# A minibinder against a DUF4406 domain-containing protein

The target was a DUF4406 domain-containing protein: MNGRLIYVAHPFGSTNGINCDDVINSNKMAIDKIMKKLVLKDRNNVYLSPLHNFSMLYFEKEYAKGLQICLDMLEKCSVLILCGDWQHSKGCIGEWAYANARNIKIYSLEEWEEYLDKQGDISQ

The starting minibinder was: MDKEELIEAAEEALEYYEELLEEIEGETPEEVLEREGFEVSDMSEEEVEFLKNELYDEFDENGEYNYEPEKKEILAVINAIESLIKQLR

Computed backbone of the complex, before any changes:
Amino acid sequence: MNGRLIYVAHPFGSTNGINCDDVINSNKMAIDKIMKKLVLKDRNNVYLSPLHNFSMLYFEKEYAKGLQICLDMLEKCSVLILCGDWQHSKGCIGEWAYANARNIKIYSLEEWEEYLDKQGDISQ
Amino acid sequence: MDKEELIEAAEEALEYYEELLEEIEGETPEEVLEREGFEVSDMSEEEVEFLKNELYDEFDENGEYNYEPEKKEILAVINAIESLIKQLR
Repeated sequence: MNGRLIYVAHPFGSTNGINCDDVINSNKMAIDKIMKKLVLKDRNNVYLSPLHNFSMLYFEKEYAKGLQICLDMLEKCSVLILCGDWQHSKGCIGEWAYANARNIKIYSLEEWEEYLDKQGDISQ
Repeated sequence: MDKEELIEAAEEALEYYEELLEEIEGETPEEVLEREGFEVSDMSEEEVEFLKNELYDEFDENGEYNYEPEKKEILAVINAIESLIKQLR
């Protein structure tokens, strides 16, 4: 599927509402590894990470402006990938619900990786 | 995660977004800038006015913040989560 814009969602802060540098840095490291893997494995799609692209806007508080900007990006995408402990992230739940309401295709990271593996098998 | 746990997580997120909506109403310009990560107490009045006029289109001619675009997005998420919960049930 060439040329698809894919939104890669991952938790930013902690699930208990207390954000500290260790939690934020751990989440940044996790999404960094995921993005590297996806970009190197799949040259056919364009992967967008709101955590990388808008990191200068994220602080210890969740932001209505940050939400607006992230959803503007998500609306341009045709696929949402939910990564990490997304079920306990209020941001990821919001992105999930929004994508569902807009008929954006939704995968967990595991489902998406299986999809990519099947694409490679088919093209052989 | 089972269906009931996922509904519970969605309900917690719904509460969070409803609280967020209440928190942004009536914010002062300084509170908006602090929410965006500026240390207003360390800034001169001229620096604050510069930010209001040059970086944020949401401040009107009286210096009042227009939160309607943010409110619209928060309400969209609230409505989407409510719809998602109905689908899960």

All structures and binding outcomes here were computed, and none was measured.

## The binder's first and fourth helices

Putting valine in place of binder Ala13, methionine in place of Glu36 and arginine in place of Ala80 seemed to leave predicted affinity far below that of the starting design, which remained the reference. No reliable complex emerged. Both alanines had rested against the target, so crowding was a plausible cause.

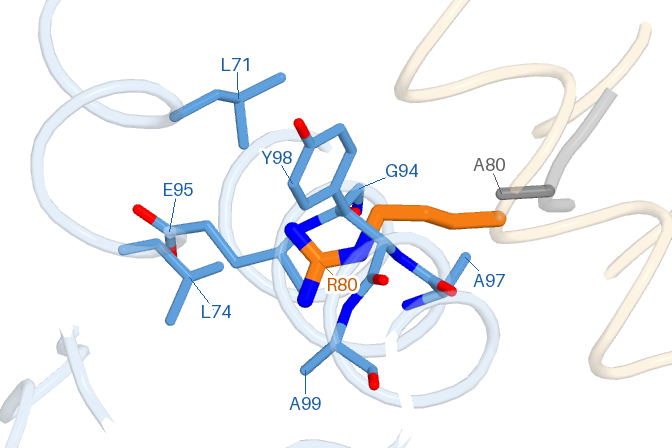
Arginine in place of Ala80, overlaid on the earlier pose near target Gly94, Ala97 and Tyr98, with the old side chain gray, the new orange and the target blue. The close-ups each come from a single predicted structure, whose polar contacts are dashed; the description keeps to bonds found in a majority of the models.

With phenylalanine in place of both Tyr16 and Tyr17, and alanine in place of Leu84, predicted affinity came out ahead. Ring 16 exchanged target Glu62 for Tyr63, while ring 17 kept its seat on target Leu67, Lys90 and Gly94 without its backbone hydrogen bond. Ala84 still met target Trp96, now joined by binder Leu88. No edit could be credited alone, and together they became the reference.

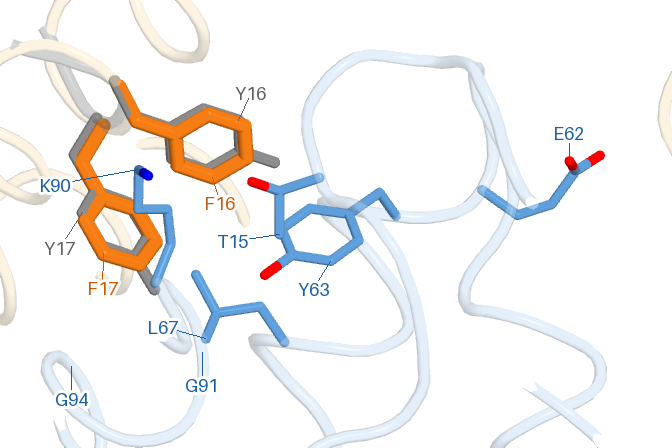
Phenylalanine in place of Tyr16 and Tyr17, near target Tyr63, Leu67 and Lys90.

A mutant with phenylalanine in place of Ala80 and tyrosine in place of Leu88 lost modelled strength against that reference. Tyr88 stayed on target Trp96, and Phe80 reached beyond Ala97 to the target's Tyr98 and Ala101. Binder Phe17, however, left target Gly94, suggesting that the added bulk had shifted the binder.

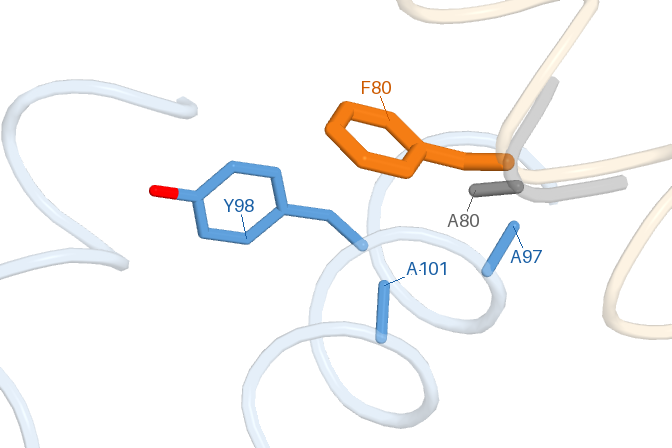
Phenylalanine in place of Ala80, beside target Ala97, Tyr98 and Ala101.

With leucine in place of Phe16 and asparagine in place of Gln87, binding was likely to be far poorer. Leu16 missed target Tyr63, and Asn87 lost the hydrogen bond to target Asn100. Both replacements probably lacked the reach.

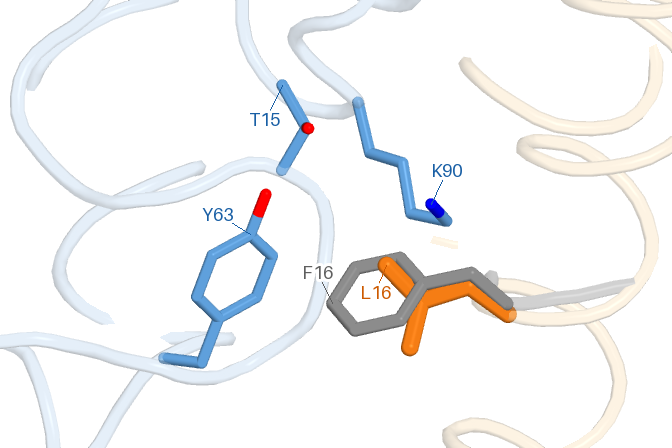
Leucine in place of Phe16, near target Tyr63 and Lys90.

## Around target Lys61 to Gln68

Asparagine in place of Arg35 and glutamine in place of Pro69 seemed to do little to predicted binding, and neither was kept. Residue 35 traded target Glu62 for Lys61, while residue 69 only grazed target Gln68 in either form.

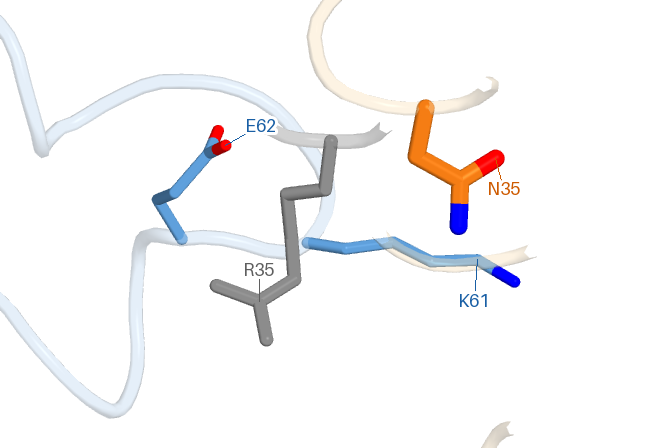
Asparagine in place of Arg35, near target Lys61 and Glu62.

When aspartate was introduced in place of Glu70 and valine in place of Ile74, computed binding stayed about the same, and the reference stood. The shorter acid held target Ala64 but released Lys65. Residue 74 lay only loosely against the target, so trimming it presumably cost little.

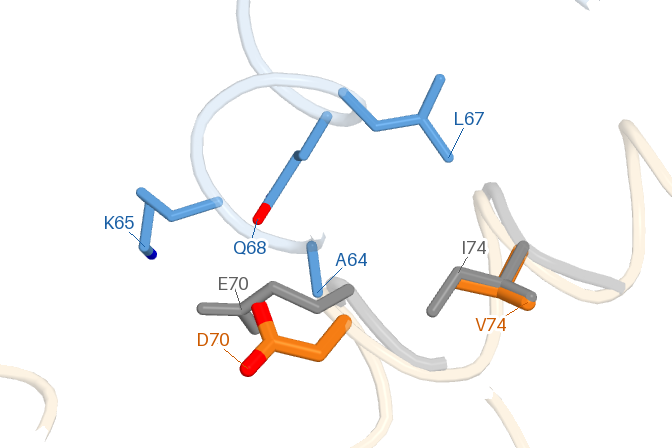
Aspartate in place of Glu70 and valine in place of Ile74, near target Ala64, Lys65 and Leu67.

Asparagine in place of Glu73 and leucine in place of Ile74 appeared to leave predicted affinity where it was, and were set aside. Asn73 removed a negative charge near target Asp72 but gave up target Leu71, which binder Val77 picked up. Leu74 remained marginal.

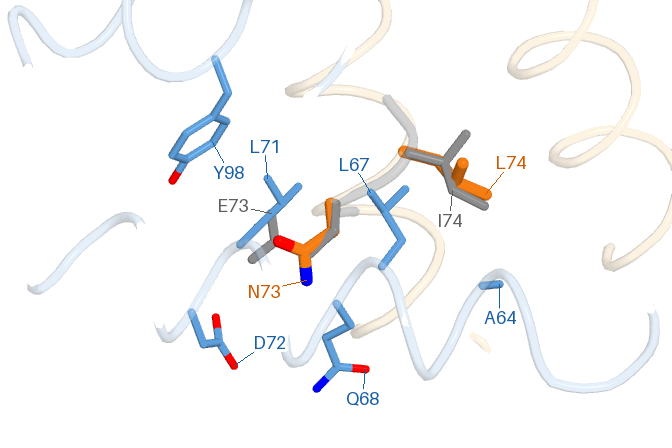
Asparagine in place of Glu73 and leucine in place of Ile74, near target Leu67, Gln68 and Asp72.

## Target Lys90, Ile93 and their surroundings

With serine in place of Ala9, phenylalanine in place of Ala10 and isoleucine in place of Leu20, predicted affinity came out behind. Ser9 hydrogen-bonded to the backbone of target Gln87, Phe10 lay against target Ile93 and Trp96, and residue 20 moved from target Tyr63 to Ala64. Meanwhile binder Leu6 lost target Trp86 and Trp96, and binder Phe17 lost target Lys90, so the new contacts may have displaced better ones.

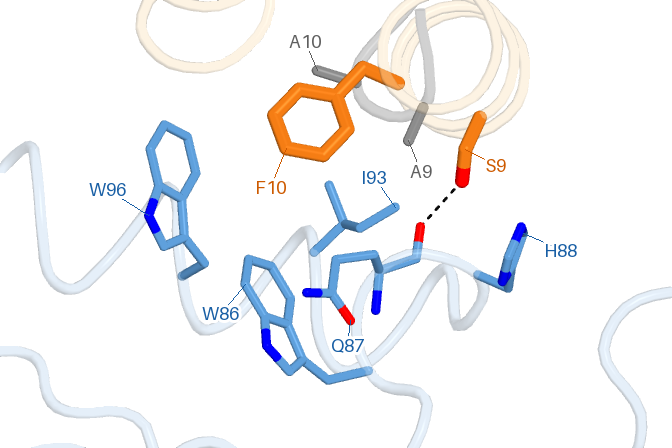
Phenylalanine in place of Ala10 and serine in place of Ala9, near target Gln87, Ile93 and Trp96.

A mutant with tyrosine in place of Phe17 and valine in place of Ile24 kept about the modelled strength of the reference without replacing it. The hydroxyl restored the hydrogen bond to the backbone of target Lys90, while residue 24 still just brushed target Ala64. The ring, then, seemed to matter more than its hydroxyl.

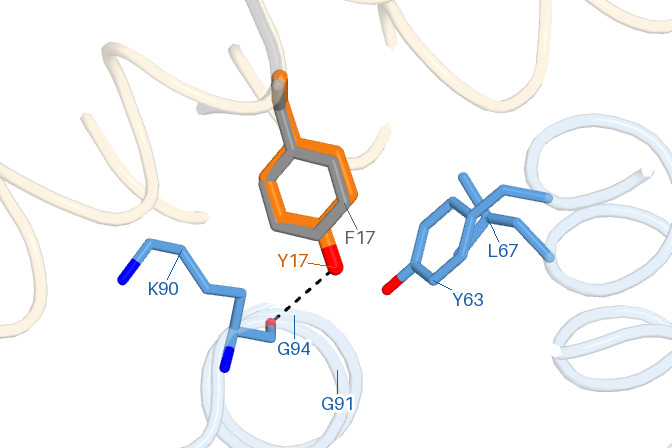
Tyrosine in place of Phe17, among target Leu67, Lys90 and Gly94.

With leucine in place of Phe17, alanine in place of Glu27 and aspartate in place of Arg35, binding was expected to be poorer. Asp35 took over Glu27's salt bridge to target Lys61, but sat near the like-charged target Glu62. Leu17 lost target Lys90 and Gly94 and scarcely reached Leu67. Glycine leaves an open surface on a helix, which a flat ring probably covered better.

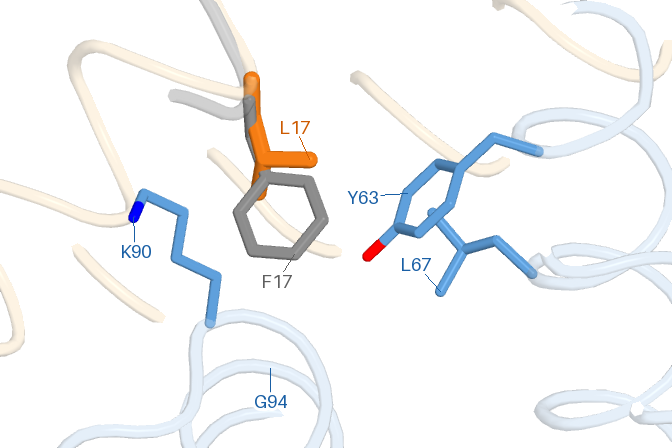
Leucine in place of Phe17, near target Leu67, Lys90 and Gly94.

Alanine in place of Glu12, valine in place of Ala13 and proline in place of Ala80 seemed to hurt predicted binding badly. Ala12 lost a faint touch on target Lys90, and Val13 kept alanine's partners. Pro80 spread onto target Tyr98 and Ala101, while binder Phe17 slipped off target Lys90 and Gly94. Proline may also have strained the binder's fourth helix.

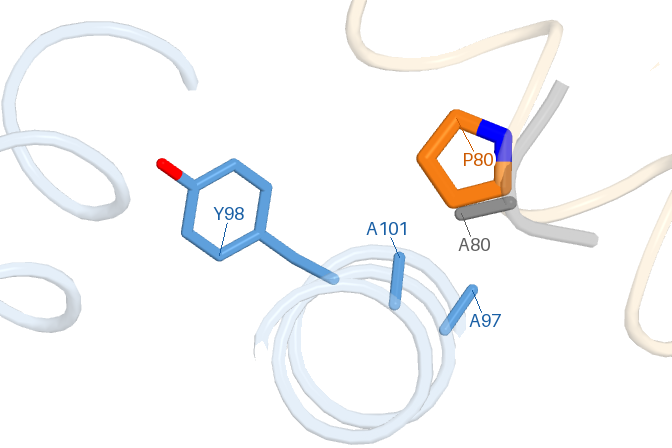
Proline in place of Ala80, beside target Ala97, Tyr98 and Ala101.

## Along the binder's fourth helix

When glycine was introduced in place of both Glu12 and Glu73, with isoleucine in place of Ala80, computed binding weakened sharply. The glycines made little or no contact and could have loosened their helices. Ile80 reached target Tyr98, and binder Phe17 again left target Gly94, as it had with phenylalanine or proline at 80.

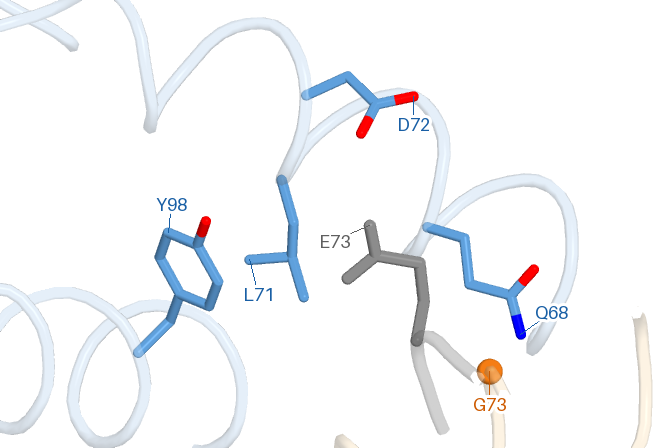
Glycine in place of Glu73, near target Gln68, Leu71 and Asp72.

Tyrosine in place of Phe16 and alanine in place of Glu70 appeared to leave predicted affinity lower. Tyr16 kept target Tyr63 and Lys90, whereas Ala70 let go of target Ala64 and Lys65. That loss was the more visible explanation, though a cost from the hydroxyl could not be excluded.

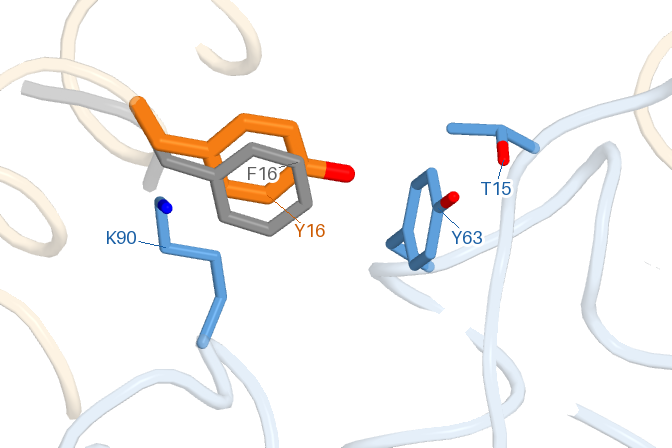
Tyrosine in place of Phe16, near target Tyr63 and Lys90.

With leucine in place of Glu73 and phenylalanine in place of Gln87, predicted affinity came out behind. Leu73 preserved the packing on target Gln68 and Leu71 without the charge. Phe87 could not hydrogen-bond to target Asn100 and found no other steady partner, making it the likelier culprit.

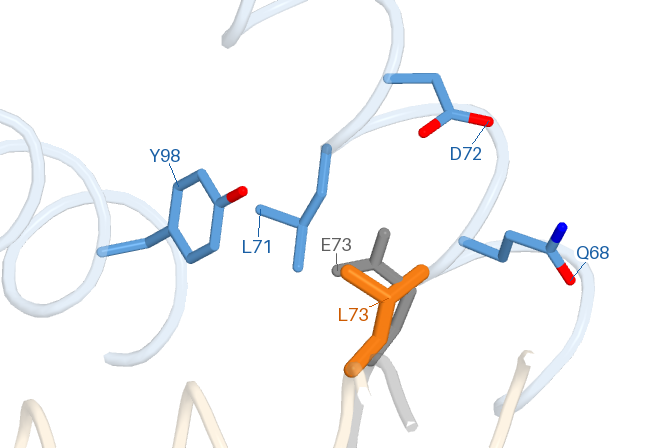
Leucine in place of Glu73, near target Gln68, Leu71 and Asp72.

A mutant with tryptophan in place of both Glu70 and Ile81, and tyrosine in place of Glu73, lost a great deal of modelled strength. Its placement was too uncertain to read. All the old side chains had already touched the target, so large rings probably had no room.

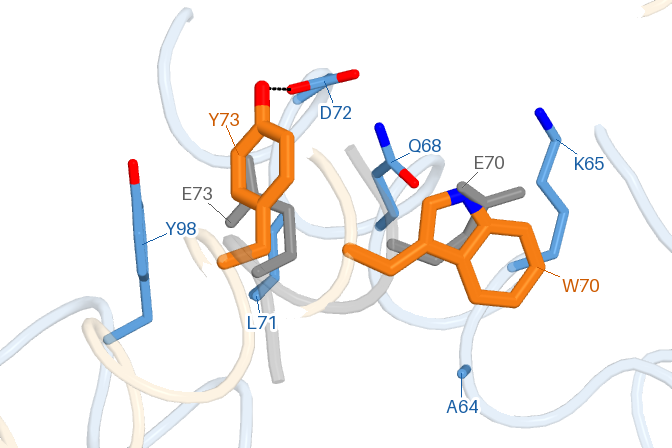
Tyrosine in place of Glu73 and tryptophan in place of Glu70, near target Lys65, Gln68 and Leu71.

## From target Glu62 across to Ala97

With leucine in place of Glu36, tyrosine in place of Glu58 and alanine in place of Glu73, binding was predicted to be better, and this mutant became the reference. Residues 36 and 58 had lacked steady partners; now Leu36 brushed target Glu62 and Tyr58 lay against target Lys65. Ala73 kept target Gln68, while binder Val77 settled on target Leu67 and Leu71. Relief of repulsion from target Asp72 may have contributed, but removing that charge had brought no gain in earlier combinations.

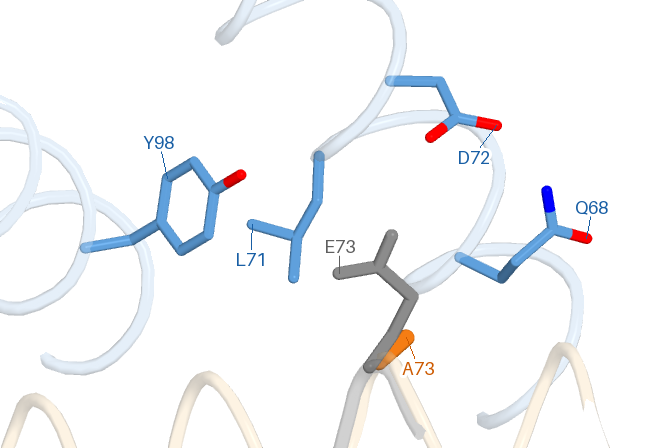
Alanine in place of Glu73, near target Gln68, Leu71 and Asp72.

Valine in place of Ala10, glutamine in place of Glu70 and leucine in place of Ile74 seemed to do little to predicted binding, and were not retained. Val10 gained on target Ile93 and Trp96, and Leu74 on target Leu67. Gln70, however, released target Lys65, and binder Leu6 lost both target tryptophans, Trp86 and Trp96. The changes perhaps cancelled.

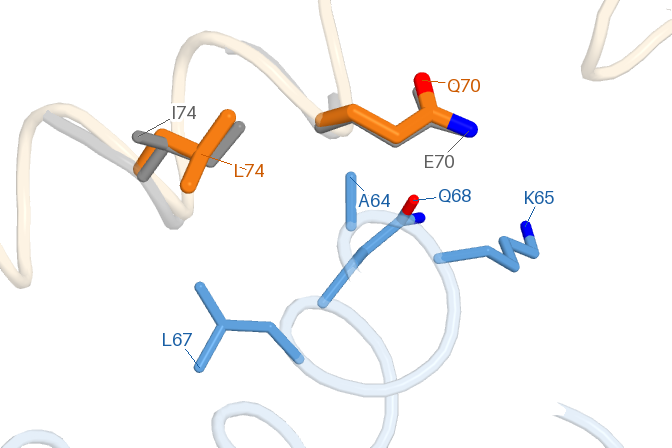
Glutamine in place of Glu70 and leucine in place of Ile74, near target Ala64, Lys65 and Leu67.

When isoleucine was introduced in place of Phe16, alanine in place of Arg35 and proline in place of Ile81, computed binding weakened severely, with no dependable pose. The edits removed the ring on target Tyr63 and a salt bridge to target Glu62, and put a helix breaker opposite target Ala97. Any of these could have contributed.

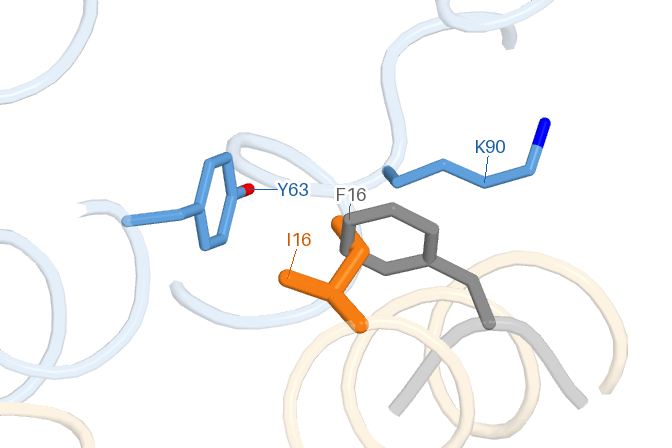
Isoleucine in place of Phe16, overlaid on the earlier pose near target Tyr63 and Lys90.

Alanine in place of Asp57 and leucine in place of Ile81 appeared to leave predicted affinity higher, and both were kept. Ala57 only skimmed target Lys65, and Leu81 held target Ala97 while releasing Ile93. Binder Tyr58 gained a hydrogen bond to target Glu62, and binder Glu70 a salt bridge to target Lys65, so the benefit may have been indirect.

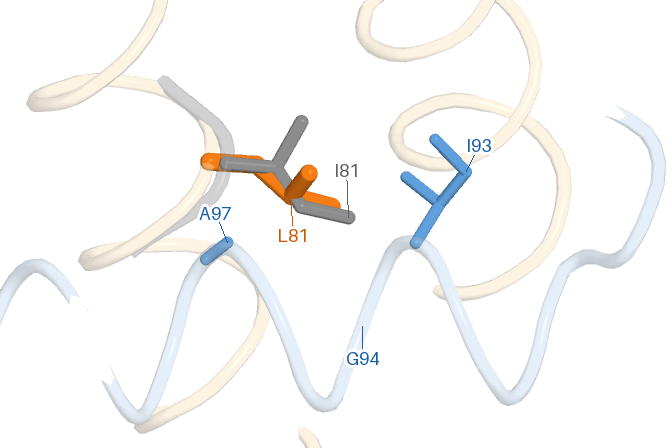
Leucine in place of Ile81, near target Ile93, Gly94 and Ala97.

## What the target wanted

That mutant was the best overall, with a confidently modelled interface and predicted binding far better than the start's. It carried Phe16, Phe17, Leu36, Ala57, Tyr58, Ala73, Leu81 and Ala84: MDKEELIEAAEEALEFFEELLEEIEGETPEEVLERLGFEVSDMSEEEVEFLKNELYAYFDENGEYNYEPEKKAILAVINALESAIKQLR

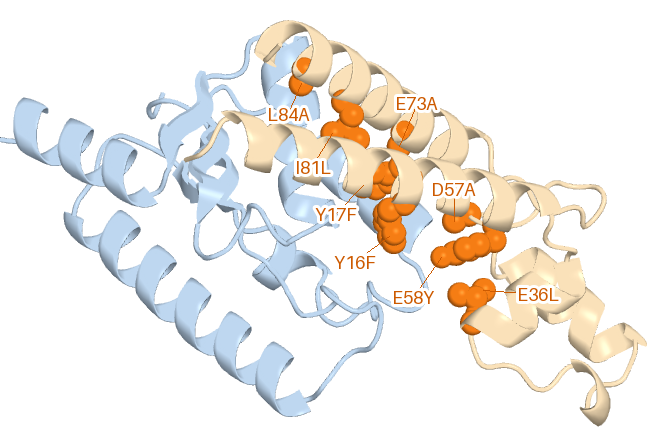
The final complex, with the target pale blue, the binder pale orange and side chains that differ from the start as orange spheres.

The predictions favored aromatic rings at binder positions 16 and 17, covering target Tyr63, Leu67, Lys90 and Gly94, with either phenylalanine or tyrosine serving at 17. Along the fourth helix they favored compact nonpolar side chains: alanine at 73, 80 and 84, valine at 77 and leucine at 81, facing the target's surface from Leu67 to Ala97. Binder Leu6 and Leu88 completed the packing on target Trp96.

At the edges, the preferred design paired binder Gln87 with target Asn100, binder Tyr58 and Arg35 with target Glu62, and binder Glu70 with target Lys65, although aspartate or glutamine was tolerated at 70. Position 74 accepted similar aliphatic residues.

Although edits were never tested singly, the predictions argued against enlarging Ala13 or Ala80, losing either aromatic ring, replacing Gln87, crowding the fourth helix with large rings, and placing proline or glycine within the contact helices.